# Tuning a nanobody against a CHAD domain protein

The target, a CHAD domain superfamily protein from Pseudomonadaceae: MLVDELIEQMVALEAELQACGKRLEARSDGEALHDLRVAVRRLRSILRPLRDLPDIGALEEVAAAVGHRSTSLRDTEVLIQELAARERPELGESRRQGLEAGYDALLAGPEWLLLRNALAAWPAICREARREGKLKGLGKHIRKELAKQRRKLGRELRDPNHDRHRLRVRIKRVRYAAEVYPDLSDLPDKAPKRLKEAQSALGDWHDCIQWLQRAGQEADLQPLCTAWRQALVDAEQRLDQALKPLLKAFPAD

The starting nanobody, numbered sequentially along its chain: QVQLVESGGGSVQAGGSLRLSCAASGNIFDIYTIGWFRQAPGKEREGVAALLWYSLGTYYADSVKGRFTVSLDNAKNTVYLQMNSLKPEDTALYYCAARLGYSRAGLFRPSAYDYWGQGTQVTVSA

The predicted pose of the binder on its target:
């Protein structure tokens, strides 16, 4: 039953977030923040079609706050990896102290505590909403909301003026929704593969933009700008190649 | 949030050259595109050149291709428009504009740009 499956997933996600928090606090491995963010992303993808439901939808904003608070930390982790790959690990090391302090601030922050508490309370809130008859037709509601996102992506893909940053966000939303609601997403047969390819190309494009933006603020990164500009040009070419078959996978209707 | 100040306008004879500058300040890291536009008396504002802030890709209107070159000095956050082989038809008030959106369409469309400079006059005499 859909409601029971949602509750089961939320209980599992609460346990996963607790474990990620402990790993991050202990510094036991370098994947803790990434895994925490994957869990938050999954949580948000489950909740996004539920946002307009008064009792069970409010958790999405709480999860979003943790995602937002942790974004710069993850961006710094990725930059450190890129700097090592460019044979400049000393530039990554100079940024590591700020990263460590950021982990502590995240775990001590009100956003993290609120998410942990709200997620732990969510199953009871969801069961009460079901008892009150507020979740009747929930599967149809979710399918309708996912179809709205799918149609919005199709319109943006056809718009010659589309904003690439907004397109990246839309592609991610449609793809991750299909991961958590495979039976309700109604994607065309080739769309999952084309979404993955386009998301990868947009990710490469976005990373190059972000590194160049950061180099504008942090002078010691300036020597990398020539290589990052070339990578950006290459990423734009791959993106153009990825978007054409994605557009074909989304029929006009 | 973004301020743009043009300079370098003036009067030259046909065949001459001028270099316009567009100094950007404020939230310049949000800039995706700088466009150069011009408006002759009694005419509509038209796009002449555009530069992608991060990739340094450049685009030109057909009427100026081969004569105008746009560039960015990252250290000064200043975009230049080098105008060579100037013609009387190039006489106009020249503006720089900044666009924050990540679209490659509409590079020469004034309505696509979010911030504008005050303009600098270019006069080319026969």

Every structure and binding outcome here is a computed prediction, not a measurement.

## Trial 1

In which direction do the nanobody mutations L to P at position 56, S to I at 103, A to V at 105 and R to N at 109 push binding?

Prediction: Sharply downward, with no reliable pose. Originally, L56 rests against target R229, while the other three touch target N161, with S103 and R109 supplying hydrogen bonds. Losing those polar links may contribute. The starting design remains the incumbent.

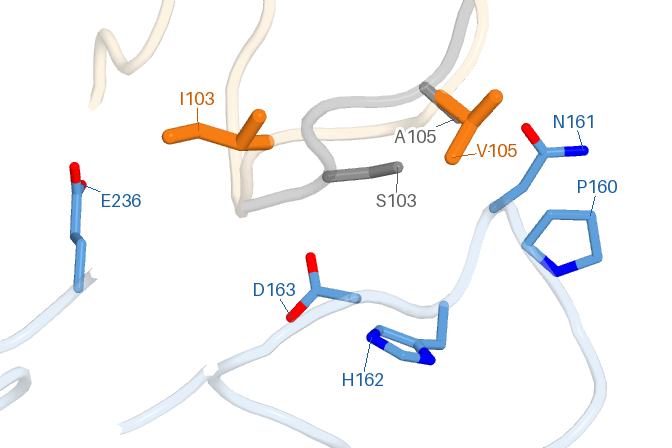
S to I at 103 and A to V at 105, overlaid on the earlier pose near N161, with old side chains gray, new ones orange and target residues blue. Throughout, dashed lines are the polar contacts of just the one model drawn; the description keeps to bonds found in a majority of the models.

## Trial 2

What happens to binding with L to R at position 52, L to E at 56, Y to P at 102 and G to S at 106?

Prediction: It likely plummets, and no convincing complex forms. In the incumbent, Y102 makes backbone hydrogen bonds to target D163 and R164. Proline lacks a backbone NH, making it a plausible culprit among the four.

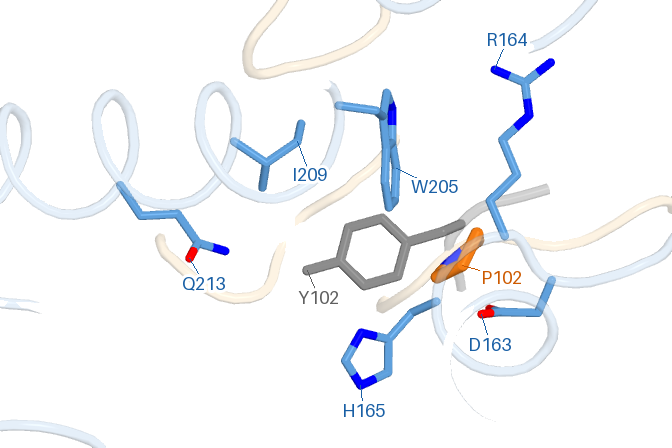
Y to P at 102, overlaid on the earlier pose near target D163, R164 and W205.

## Trial 3

Would S to Y at position 55, G to Q at 57 and G to R at 101 be expected to raise or lower binding?

Prediction: Raise it, most likely. S55 touched only target L232, whereas Y55 also reaches target W205 and E236 with hydrogen bonds. R101 lies against the target's acidic D163 and bonds to its N161 backbone, while Q57 just grazes target V233. Longer side chains seem to bridge gaps here, and all three join the incumbent.

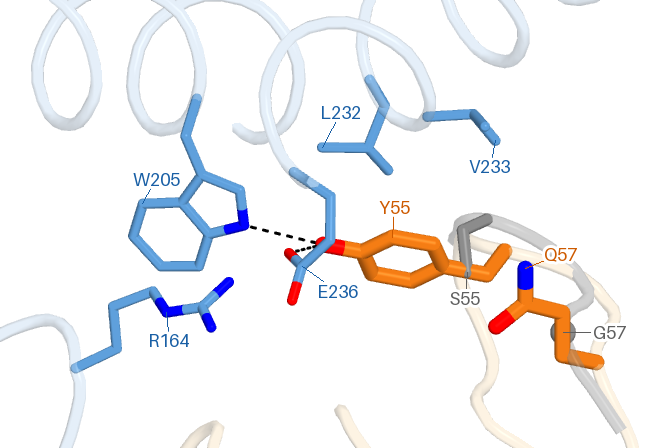
S to Y at 55 and G to Q at 57, with target W205, L232, V233 and E236.

## Trial 4

Which way do F to L at position 29, L to V at 100, A to Y at 105 and A to L at 112 move binding?

Prediction: Upward. L29 keeps a backbone bond to target Q213 and shifts its packing from target G216 to Q213. Y105 offers target P160 and N161 a broader surface than alanine did, and binder Y54 gains a hydrogen bond to Q213. V100 and L112 make little or no contact. A closer fit may explain the gain, and all four carry forward.

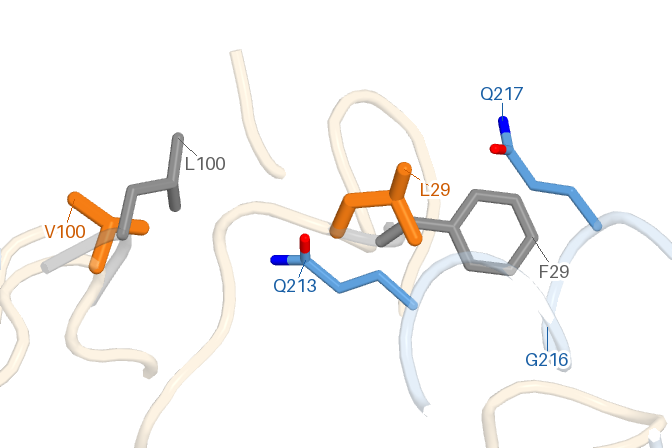
F to L at 29 and L to V at 100, with target Q213, G216 and Q217.

## Trial 5

How does binding fare with L to V at position 29 and Y to R at 105?

Prediction: It likely goes down. V29 preserves leucine's contacts. R105 bonds to the backbone of target P160 but leaves target N161, which also loses hydrogen bonds from binder R99 and S103. A looser hold on this loop may be the cost, and the incumbent stays.

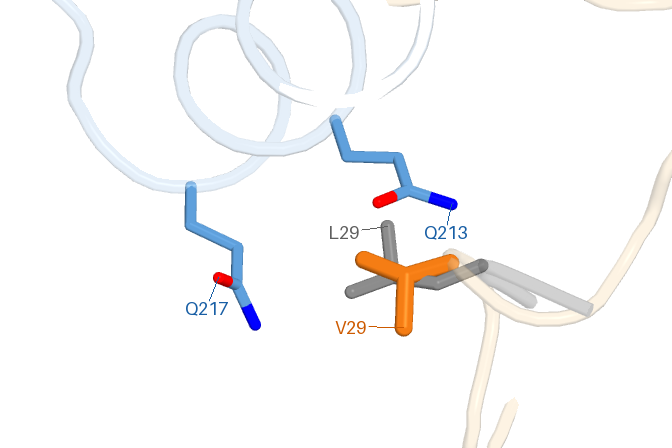
L to V at 29, with target Q213 and Q217.

## Trial 6

Should L to H at position 29 and Y to S at 102 raise or lower binding?

Prediction: Neither; it likely stays about level. H29 keeps the backbone bond to target Q213. S102 still touches target W205 and hydrogen-bonds to target D163 and the R164 backbone, perhaps compensating for the missing ring. Neither mutation is kept.

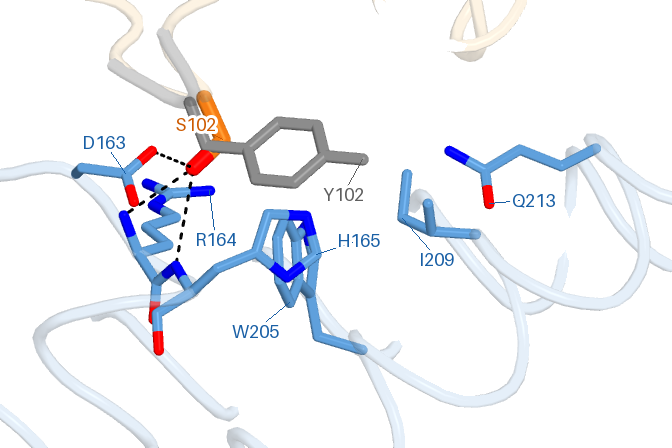
Y to S at 102, with target D163, R164 and W205.

## Trial 7

In which direction do T to V at position 33 and F to L at 108 push binding?

Prediction: Upward. Neither position steadily touches the target before or after, and binder Y32 and R99 actually lose contacts with target I209 and N161, respectively. The contacts do not explain the gain, though an effect on loop shape is possible. Both mutations enter the incumbent.

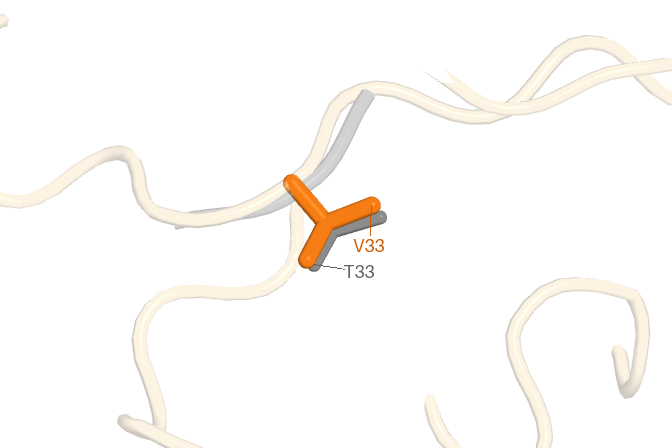
T to V at 33, with no target residue close enough to draw.

## Trial 8

What happens to binding with L to S at position 29, Y to L at 32, Y to H at 55 and Y to N at 102?

Prediction: It likely falls steeply, leaving no trustworthy pose. All three tyrosines contact target W205 in the incumbent. Since serine was tolerated at 102, the trouble may be stripping several rings from this patch at once.

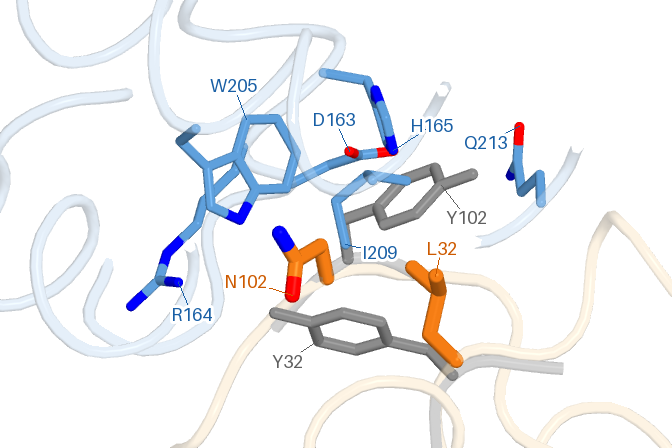
Y to N at 102 and Y to L at 32, with target H165, W205 and I209.

## Trial 9

Would Y to W at position 55, Y to F at 102, S to G at 103 and R to P at 104 raise or lower binding?

Prediction: Lower it greatly, with no dependable pose. Three hydroxyls disappear, along with R104's salt bridge to target E236. Adjacent glycine and proline could also reshape the binder's CDR3 loop, so no single cause stands out.

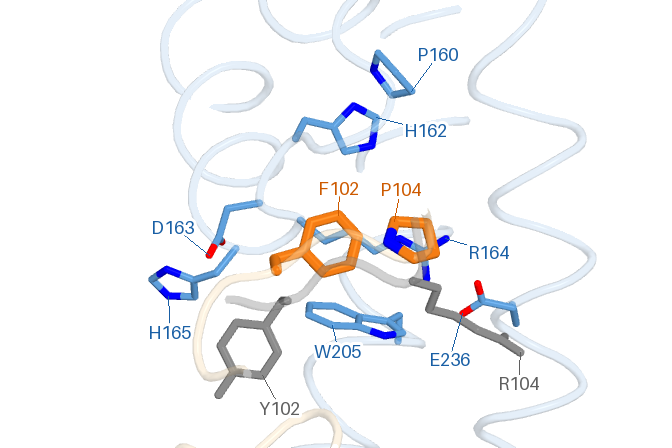
Y to F at 102 and R to P at 104, overlaid on the earlier pose near target R164, W205 and E236.

## Trial 10

Which way do Y to I at position 32 and R to E at 101 move binding?

Prediction: Far downward. I32 loses tyrosine's contact with target W205, and E101 only brushes target D163, where arginine sat snugly. Repulsion between the two acids and the missing ring could both matter.

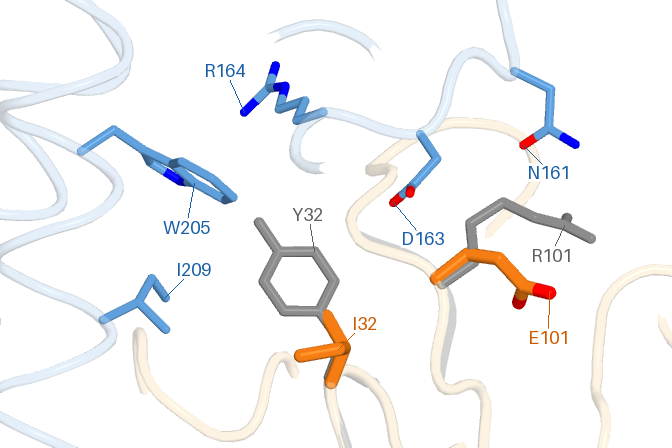
R to E at 101 and Y to I at 32, with target D163 and W205.

## Trial 11

How does binding fare with Y to W at position 54, Y to W at 55 and S to P at 103?

Prediction: It likely drops heavily, and placement becomes uncertain. The incumbent's Y54 nestles against target I209, L212 and Q213. Two neighboring tryptophans may crowd the interface, while proline removes the serine hydroxyl available to target N161.

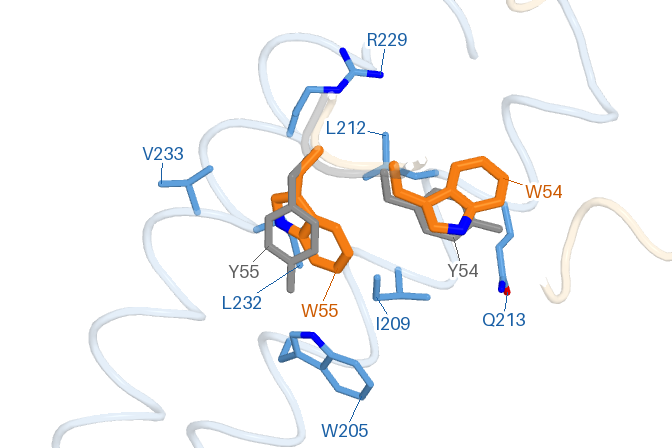
Y to W at 54 and 55, overlaid on the earlier pose near target I209, L212 and L232.

## Trial 12

Should Y to F at position 32 and R to D at 99 raise or lower binding?

Prediction: Lower it substantially. F32 retains target W205 and adds target H165, while position 99 has no steady contact either way. Yet binder Y102 loses its backbone bonds to target D163 and R164, suggesting an indirect disturbance of CDR3.

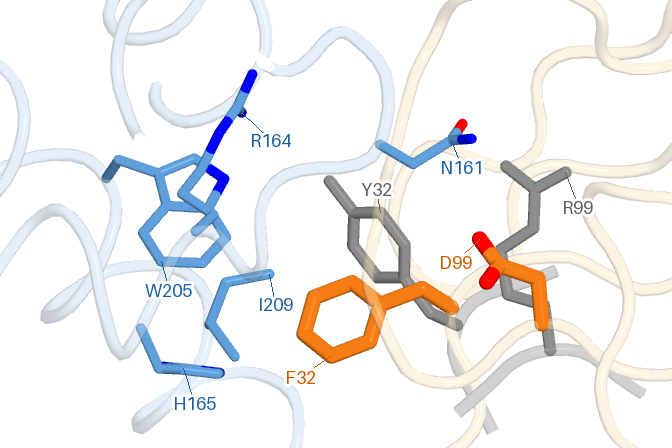
Y to F at 32 and R to D at 99, with target N161, H165 and W205.

## Trial 13

In which direction do L to D at position 56, R to Q at 101 and R to Y at 104 push binding?

Prediction: Steeply downward. D56 loses leucine's contact with target R229 despite its complementary charge. Q101 scarcely reaches target D163, and Y104 trades the salt bridge with target E236 for a hydrogen bond. Weaker packing and the loss of two positive charges may outweigh new hydrogen bonds elsewhere.

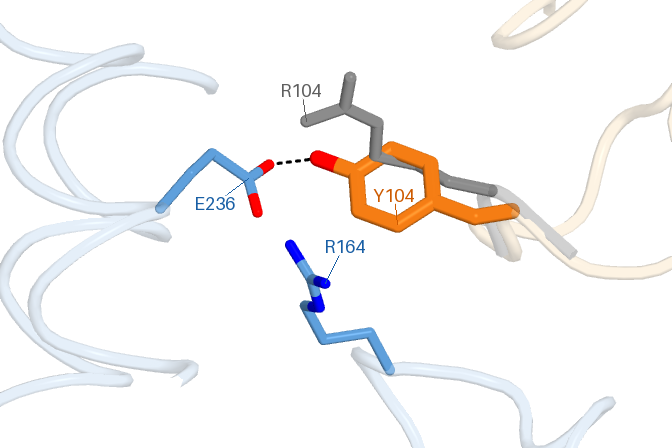
R to Y at 104, with target R164 and E236.

## Trial 14

What happens to binding with Y to G at position 54, R to K at 101, Y to F at 102 and S to V at 103?

Prediction: It likely declines sharply, without a credible pose. Lysine preserves the charge, but glycine removes the ring that covered target I209 and L212. F102 and V103 also lack hydroxyls for target Q213 and N161, respectively. These losses may add up.

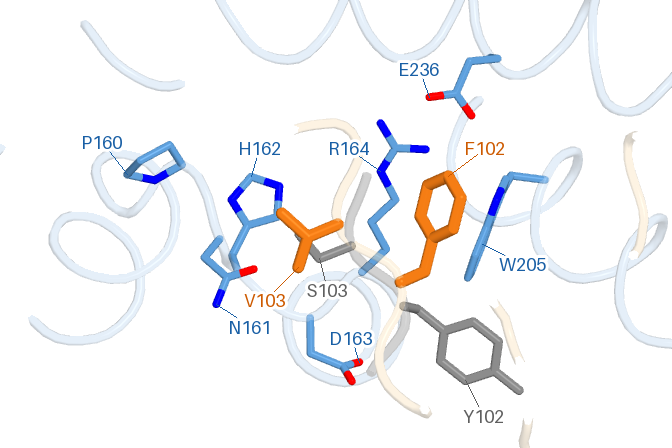
Y to F at 102 and S to V at 103, overlaid on the earlier pose near target N161, D163 and W205.

## Trial 15

Would L to G at position 56, S to G at 103 and Y to A at 105 raise or lower binding?

Prediction: Lower it considerably, with no settled pose. Each mutation trims a side chain touching the target at R229, N161 or P160. Lost surface and floppier loops are plausible causes.

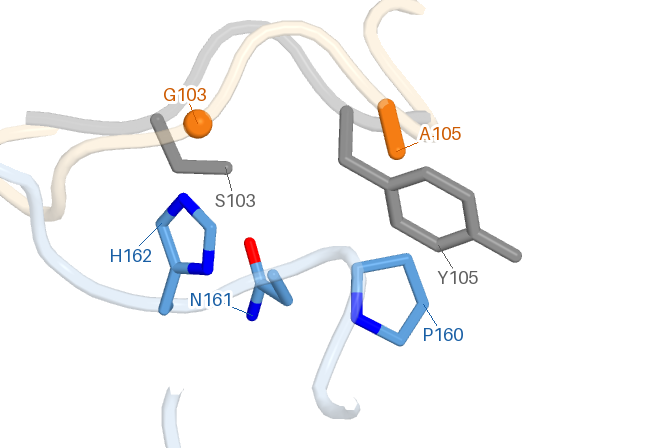
S to G at 103 and Y to A at 105, overlaid on the earlier pose near target P160 and N161.

## Trial 16

Which way do Y to H at position 32, R to K at 104, Y to F at 105 and L to F at 112 move binding?

Prediction: Nowhere much. H32 keeps target W205 and bonds to target H165, while K104 moves the salt bridge from target E236 to D240. F105 stays on target P160, and F112 covers both P160 and N161. Binder Y54 and Y102 each lose a hydrogen bond, so gains and losses may cancel. The incumbent stands.

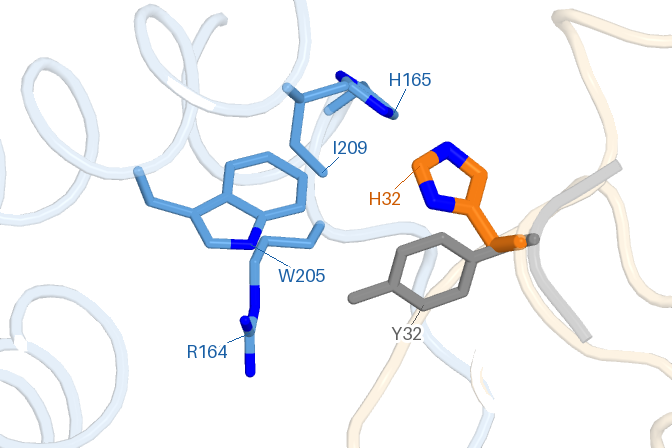
Y to H at 32, with target H165, W205 and I209.

## What this target wants

The best design combines the mutations from trials 3, 4 and 7, and is predicted to bind far better than the start, with a confidently modelled interface.

Its sequence: QVQLVESGGGSVQAGGSLRLSCAASGNILDIYVIGWFRQAPGKEREGVAALLWYYLQTYYADSVKGRFTVSLDNAKNTVYLQMNSLKPEDTALYYCAARVRYSRYGLLRPSLYDYWGQGTQVTVSA

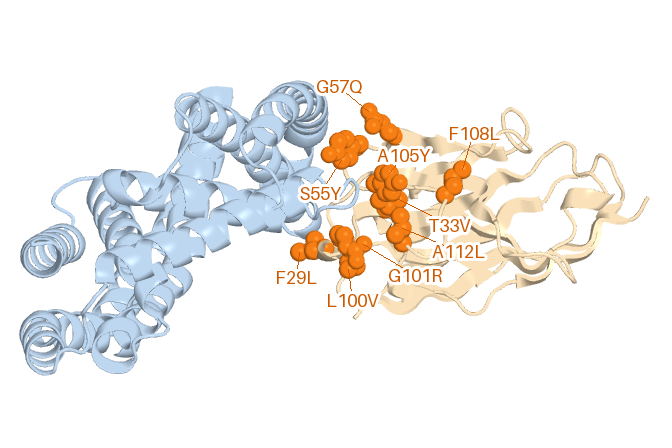
The final complex, with the target pale blue, the binder pale orange and side chains that differ from the start as orange spheres.

Because mutations came in groups, each position's preference is an inference. Against the target's helices, the predictions favor tyrosines at binder positions 54 and 55, combining packing with hydrogen bonds to Q213, W205 and E236. They also favor a ring at 32 beside target W205, leucine at 56 against target R229, and a backbone bond from 29 to target Q213.

Along the target's P160 to D163 loop, they favor binder R101, S103 and an aromatic at 105. Position 102 appears to need hydrogen bonds to target D163 and R164 more than a ring, and 104 suits a positive charge near target E236 or D240.

The predictions argue against prolines or glycines at contact positions, tryptophan at 54 or 55, acids at 56, 99 or 101, and removing several rings around target W205 at once.